# Reshaping a minibinder for a GCN5-related N-acetyltransferase

Our target is a GCN5-related N-acetyltransferase from Exiguobacterium.

Target sequence: MTIHFDRMTESEIANYVTWLIDDYAKDVARNYQLPMVLAQEESTQLIRDLFPDNQPGEGQTIVHVMNGNTRVGILWYVFQAESNRIFIYHILIEEMYRGQGYATAVFEKLERVASEELGATSIGLSVFGTNPDAQRLYKRLGYQEASIAMNKQL

Starting minibinder: MSRILTLDELEALLLPQYDDRQRAVLRRAFRILRRLDRRHRRGRASRAFKRRVIGAIIRYRPKYFSLQDLFEFGRRVRPILR

This is the structural model for those sequences.
Amino acid sequence: MTIHFDRMTESEIANYVTWLIDDYAKDVARNYQLPMVLAQEESTQLIRDLFPDNQPGEGQTIVHVMNGNTRVGILWYVFQAESNRIFIYHILIEEMYRGQGYATAVFEKLERVASEELGATSIGLSVFGTNPDAQRLYKRLGYQEASIAMNKQL
Amino acid sequence: MSRILTLDELEALLLPQYDDRQRAVLRRAFRILRRLDRRHRRGRASRAFKRRVIGAIIRYRPKYFSLQDLFEFGRRVRPILR
Repeated sequence: MTIHFDRMTESEIANYVTWLIDDYAKDVARNYQLPMVLAQEESTQLIRDLFPDNQPGEGQTIVHVMNGNTRVGILWYVFQAESNRIFIYHILIEEMYRGQGYATAVFEKLERVASEELGATSIGLSVFGTNPDAQRLYKRLGYQEASIAMNKQL
Repeated sequence: MSRILTLDELEALLLPQYDDRQRAVLRRAFRILRRLDRRHRRGRASRAFKRRVIGAIIRYRPKYFSLQDLFEFGRRVRPILR
């Protein structure tokens, strides 16, 4: 397994943005118990603000995750130079490649790039409460809870 | 039923959730929003201009905030400035 990161083309970013708006809206509607119309509207505004003209904003990196010549996923992160910190916005392993150690390999690669090439001293992420598999993986990789946002439907 | 908050009320609601560095970034964002709100109330802020200002704030906040934080910020600010 040899993980590397390849740039996305403009059309690939546009396709990703379209897909992400819908996928993120579903997650926030589910986790925050919001009407899907509201979730869709606000997710559209957020994602478009982060991808002006279908390009990543300043400091952001969005790439294909490659194993050799095979695209196995997507990684989107920002390097926060003022704090020497990476924040992961999204990691996606394509369904047919899940359960094969690719997510772990992506984190290991990004952590090396962060420390050895970017001088980063920390990496942060956020995970939805309805994703316990991801939560277990991140804890296994050494991530610790920094804060917990909680929600109750009345 | 929740009413639409003022910018001052929203800032007071959000700040306790964050650390000192995040709070500094949020205070700067709310200063910009108050200027925008004054232009809005004077009839000097088009819908397009308001969206651009909010979008710019969102694009420059990622230093310290999750997507969920940015989502909540946008969701709560936009109604105040509509």

Nothing here is measured: every structure and every effect on binding is a prediction.

## Q68N/R75H/L81Q

Adding Q68N/R75H/L81Q to the starting binder should make binding much weaker. Originally, binder Gln68 meets target Tyr24, Tyr32 and Phe128, and binder Arg75 lies against target Leu34 and Glu42. Both side chains get shorter, while binder Leu81, which has no lasting target contact, turns polar. The variant cannot be placed reliably, so we cannot tell which change matters.

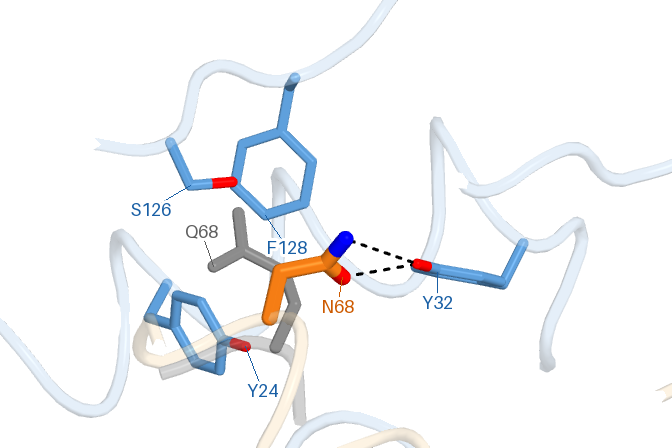
Q68N, with the old side chain gray, the new one orange, and target Tyr24, Tyr32, Ser126 and Phe128 blue. The close-ups each come from a single predicted structure, whose polar contacts are dashed; a bond that most other predictions lack is treated as absent in the text.

## F71H/R75H

The F71H/R75H replacements severely compromise predicted affinity. Binder Phe71 nestles among target Tyr24, Val28, Leu34, Glu42 and Ser43. A smaller, more polar histidine probably suits the greasy part of that patch poorly, although Arg75 changes too and no trustworthy complex emerges.

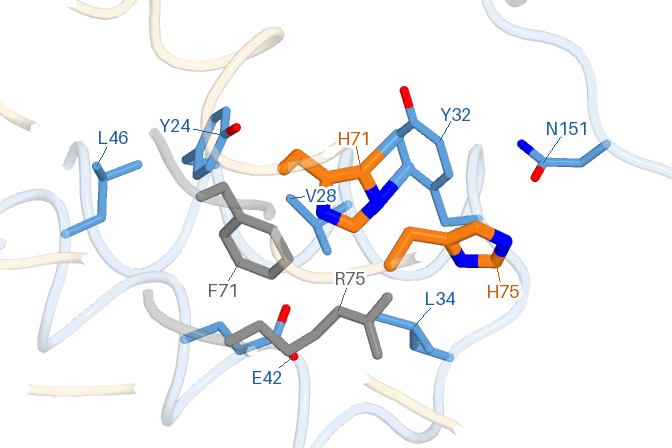
F71H/R75H near target Tyr24, Val28, Leu34 and Glu42.

## R21N/S66A/L70G

Carrying R21N/S66A/L70G, the binder is expected to bind far more weakly than the current lead, still our starting design. Binder Arg21 grazes target Ser83, loop residue Ser66 rests on target Phe87, and Leu70 covers target Leu46. Glycine removes that cover and may loosen the binder's fourth helix, but we have no dependable structure to check.

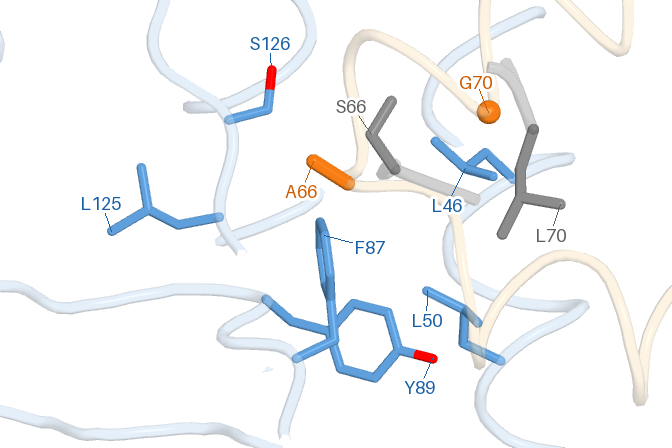
S66A/L70G near target Leu46, Leu50, Phe87 and Ser126.

## K63L/E72L

Introducing K63L/E72L should weaken binding greatly. Binder Lys63, in the third helix, contacts target Gln80 and forms a salt bridge with target Glu82; binder Glu72 only brushes target Tyr32. Leucine cannot keep that bridge, a possible reason why the variant finds no convincing position.

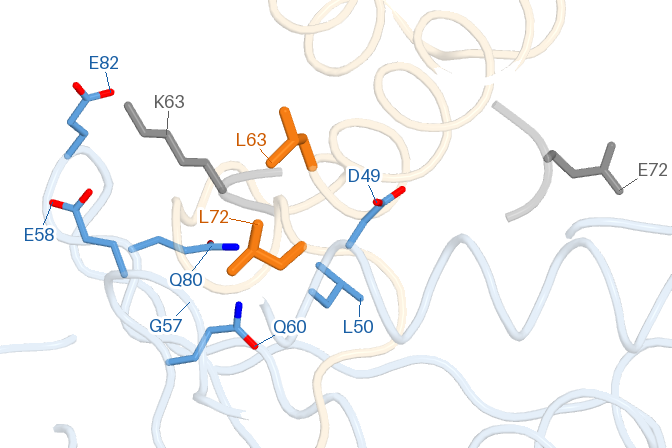
K63L/E72L laid onto the earlier design's pose, with target Glu58, Gln80 and Glu82.

## I58N/L67W

The I58N/L67W pair sharply reduces computed affinity. Binder Ile58 leans on target Asp49 and Leu50, and binder Leu67 sits among the target's aromatic Tyr24, Trp76 and Tyr89. Asparagine gives up hydrophobic surface and tryptophan may overfill the aromatic site, though the new arrangement is uncertain.

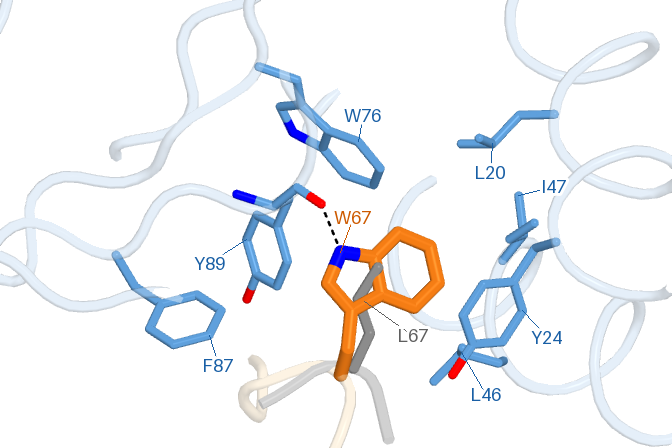
L67W near target Tyr24, Trp76 and Tyr89.

## K63L/L70V

With K63L/L70V, the modelled interaction is far weaker than the current lead's, and its geometry is unresolved. The binder again loses the charge that pairs with target Glu82. Valine, shorter than leucine and less comfortable in a helix, may also struggle to reach target Leu46.

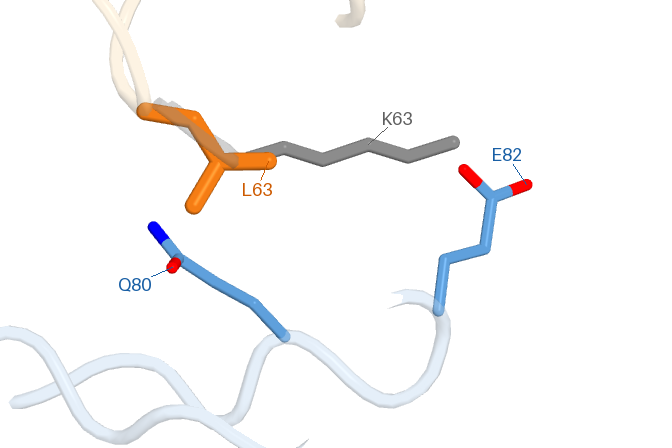
K63L laid onto the earlier design's pose, with target Gln80 and Glu82.

## Y60I/L67I/R78A

Adding Y60I/L67I/R78A should make binding much weaker. Alanine cannot reproduce binder Arg78's salt bridges to target Glu42 and Asp49. Isoleucine at binder position 67 presents a different shape to the aromatic site, while binder Tyr60 only skims target Glu58 to begin with. Without a reliable complex, we cannot separate these effects.

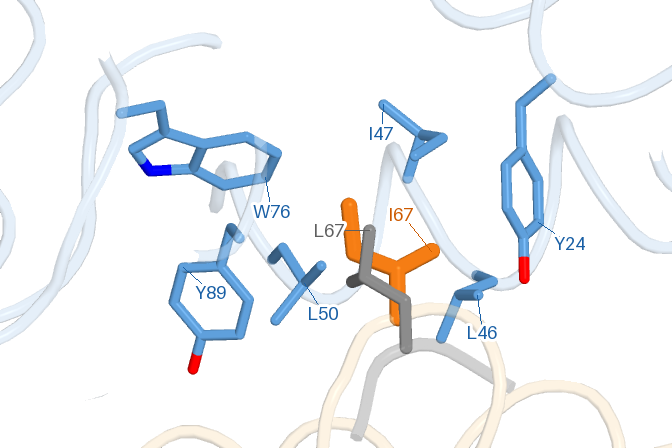
L67I near target Tyr24, Leu46, Trp76 and Tyr89.

## R21Q/Y60F

The R21Q/Y60F replacements badly compromise predicted affinity. Binder position 21 shifts its faint contact from target Ser83 to Glu82, and position 60 loses its light touch on target Glu58. Such small changes do not explain so large a drop.

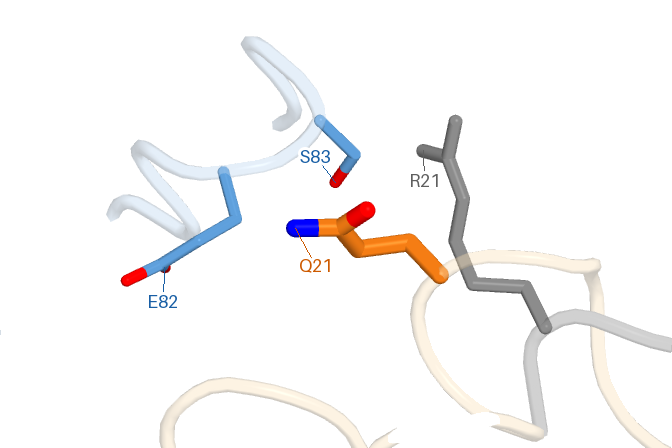
R21Q near target Glu82 and Ser83.

## R21P/Q68N/E72R

Carrying R21P/Q68N/E72R, the binder should hold the target far more weakly than the current lead does. Proline may disturb the binder's second helix, asparagine shortens the reach toward target Tyr32 and Phe128, and arginine reverses a charge beside that tyrosine. These remain guesses, since no credible placement emerges.

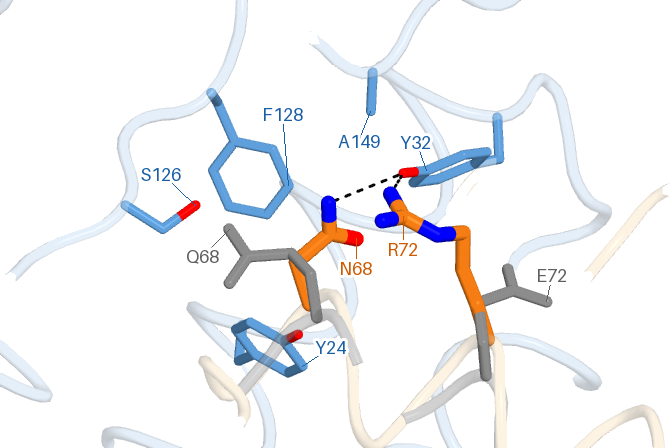
Q68N/E72R near target Tyr24, Tyr32, Ser126 and Phe128.

## P62A/Q68N/R75H

Adding P62A/Q68N/R75H should make binding much tighter. Binder Pro62 touches target Tyr89 and has a backbone hydrogen bond with target Gln80; Ala62 instead has one with Tyr89. Binder Asn68 hydrogen-bonds to target Tyr24 and Ser126 while staying against Phe128, and binder His75 keeps contact with target Leu34 and Glu42, hydrogen-bonding to the latter. Elsewhere, binder Arg21 and Tyr64 engage target Glu82, although binder Arg78 loses its bridge to target Asp49.

Recall that Q68N/R75H fares badly alongside L81Q. Context evidently matters: perhaps removing proline lets the backbone settle, or perhaps losing binder Leu81 is costly. No single replacement earns the credit, and all three go forward in the current lead.

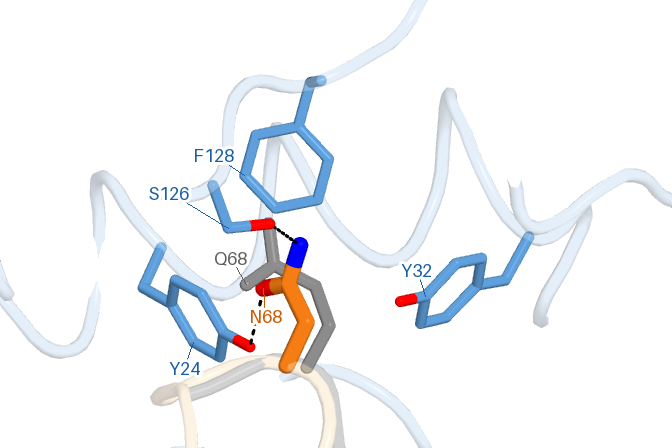
Q68N near target Tyr24, Tyr32, Ser126 and Phe128.

## D69E/G74L

The D69E/G74L pair boosts predicted affinity. Where binder Gly74 makes no lasting contact, Leu74 lies against target Glu42, Gln45 and Leu46. It plausibly fills a gap and steadies the fourth helix. Binder position 69 stays off the target, but glutamate also favors helices more than aspartate does, so either replacement could contribute.

Salt bridges appear from binder Asp19 to target Arg85 and from binder Lys63 to target Glu58, while backbone hydrogen bonds to target Gln80 and Tyr24 disappear. This variant becomes the current lead.

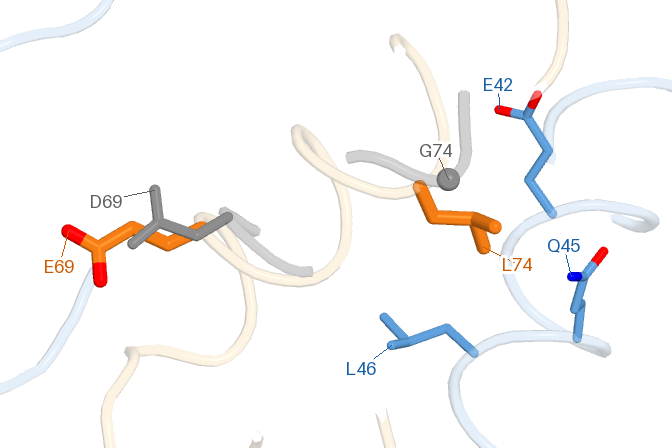
D69E/G74L with target Glu42, Gln45 and Leu46.

## R44K/A45S

With R44K/A45S, the modelled interaction is weaker than the current lead's. Both positions lie in a binder loop, with no sustained target contact before or after. The bridge from binder Asp19 to target Arg85 goes, but other contacts appear, leaving the cause unclear.

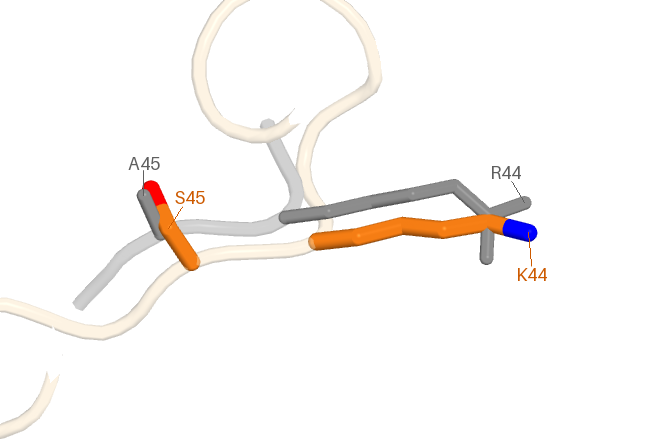
R44K/A45S, with no target residue close enough to draw.

## I4L/I32V/R51Q

Introducing I4L/I32V/R51Q should weaken binding. Binder positions 4 and 32 stay off the interface, and position 51 grazes target Gln45 either way. Binder Asn68 loses its backbone hydrogen bond with target Ser126, which suggests an indirect shift in fit.

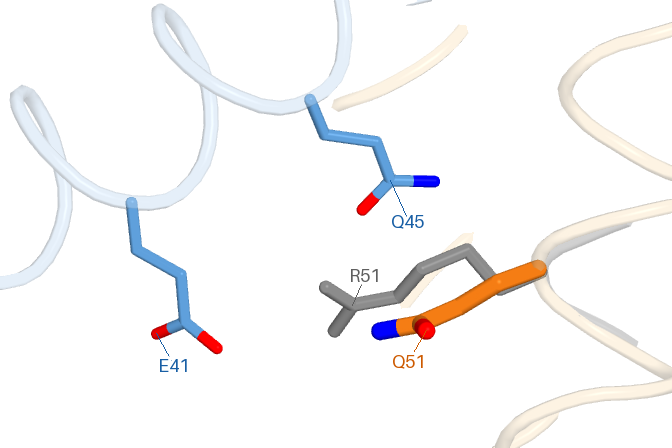
R51Q near target Glu41 and Gln45.

## D20E/L36W

The D20E/L36W replacements sharply lower computed affinity. Neither position, both in the binder's second helix, engages the target before or after. Yet binder Asp19 and Arg21 lose their bridges to target Arg85 and Glu82, even as some backbone bonds return. Bulky tryptophan or the longer glutamate may displace that helix.

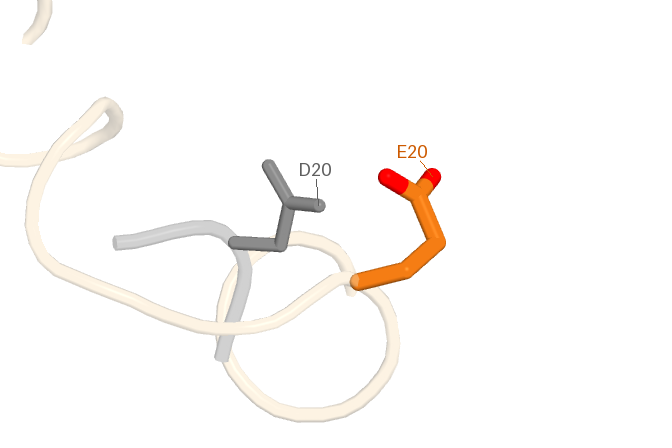
D20E, with the old binder laid onto the new pose and no target residue near enough to draw.

## R61L/Y64F

Carrying R61L/Y64F, the binder forms a predicted interaction that roughly matches the current lead's. Binder position 61 remains off the target. Without the hydroxyl, binder Phe64 rests against target Glu82 rather than hydrogen-bonding to it, and a new bridge from binder Arg51 to target Asp49 may compensate. The current lead stays.

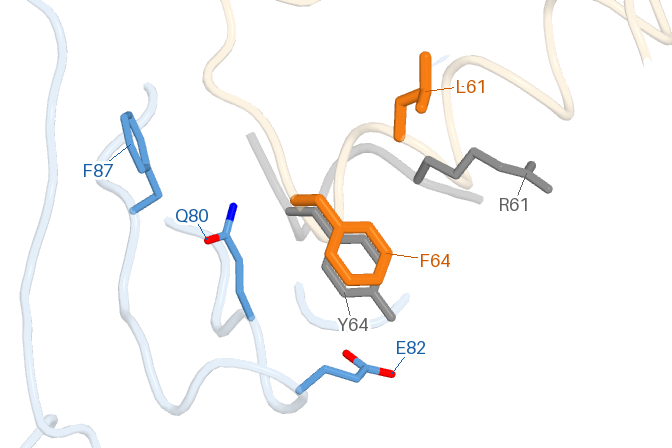
R61L/Y64F with target Gln80, Glu82 and Phe87.

## K50Q/R51Q/Y64F

Adding K50Q/R51Q/Y64F should make binding much weaker. Binder position 50 stays clear of the target, position 51 stops grazing target Gln45, and Phe64 keeps target Gln80 but loses the bond to Glu82. Binder Leu67 and Phe71 also slip from target Tyr89 and Leu34, respectively. Since Y64F is tolerated alongside R61L, I suspect the lost positive charges, though nothing isolates them.

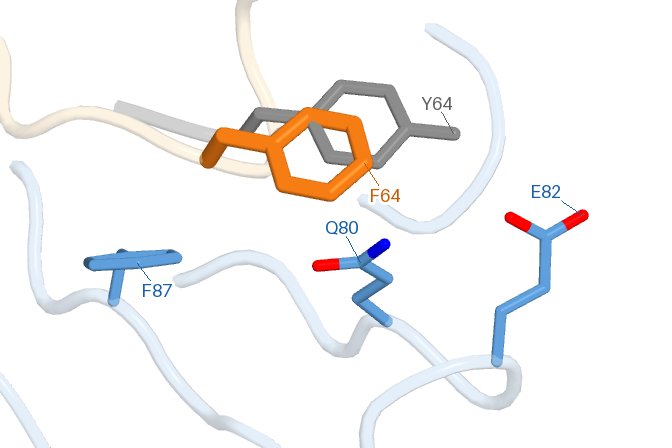
Y64F near target Gln80, Glu82 and Phe87.

## L36W/R51Q

The L36W/R51Q pair severely compromises expected affinity. Neither new side chain holds the target, the faint contact with target Gln45 fades, and binder Asp19 and Arg21 lose their salt bridges. Both L36W variants lose those bridges, hinting that tryptophan distorts the binder, but every R51Q variant also falls behind.

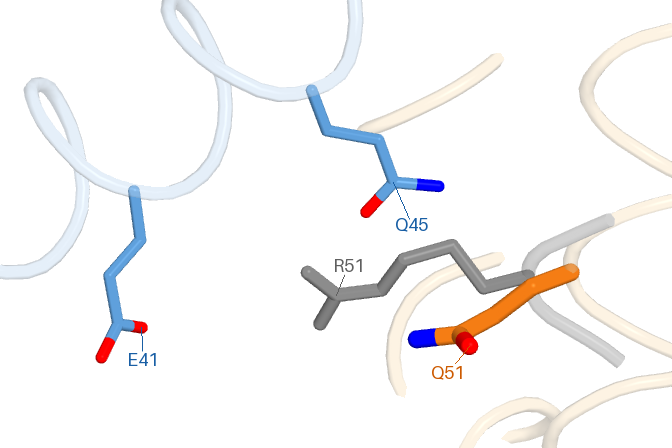
R51Q near target Glu41 and Gln45.

## P62A/Q68N/D69E/G74L/R75H together

The best design overall carries P62A/Q68N/D69E/G74L/R75H and is predicted to bind far better than the start, with a confidently modelled interface.

Final sequence: MSRILTLDELEALLLPQYDDRQRAVLRRAFRILRRLDRRHRRGRASRAFKRRVIGAIIRYRAKYFSLNELFEFLHRVRPILR

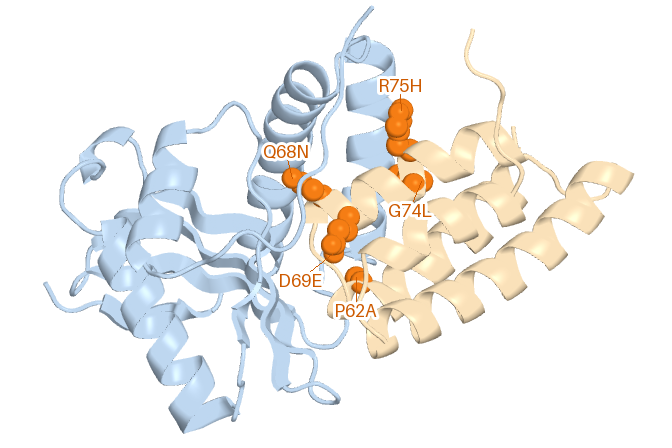
The final complex, with the target pale blue, the binder pale orange, and side chains that differ from the start as orange spheres.

So what does this target want? The predictions favor a hydrophobic face on the binder's fourth helix: Leu67 against target Tyr24, Trp76 and Tyr89; Leu70 against target Leu50; Phe71 in the patch around target Val28 and Leu34; and Leu74 over target Leu46.

Around that face, they favor matched polar groups. Binder Asn68 offers a short amide to target Tyr24 and Ser126, His75 hydrogen-bonds to target Glu42, and Arg78 pairs with target Glu41 and Glu42. Binder Asp19, Arg21 and Lys63 complement target Arg85, Glu82 and Glu58, respectively. A small alanine suits binder position 62 in this combination, and position 64 appears to accept tyrosine or phenylalanine, depending on the accompanying replacements.

The predictions disfavor variants that shrink, overfill or add polarity to the hydrophobic face, strip positive charge from binder positions 51, 63 or 78, or put tryptophan at binder position 36. Even mild changes away from the interface can be costly. Because the replacements always come in groups, these preferences are firmer for combinations than for any single residue.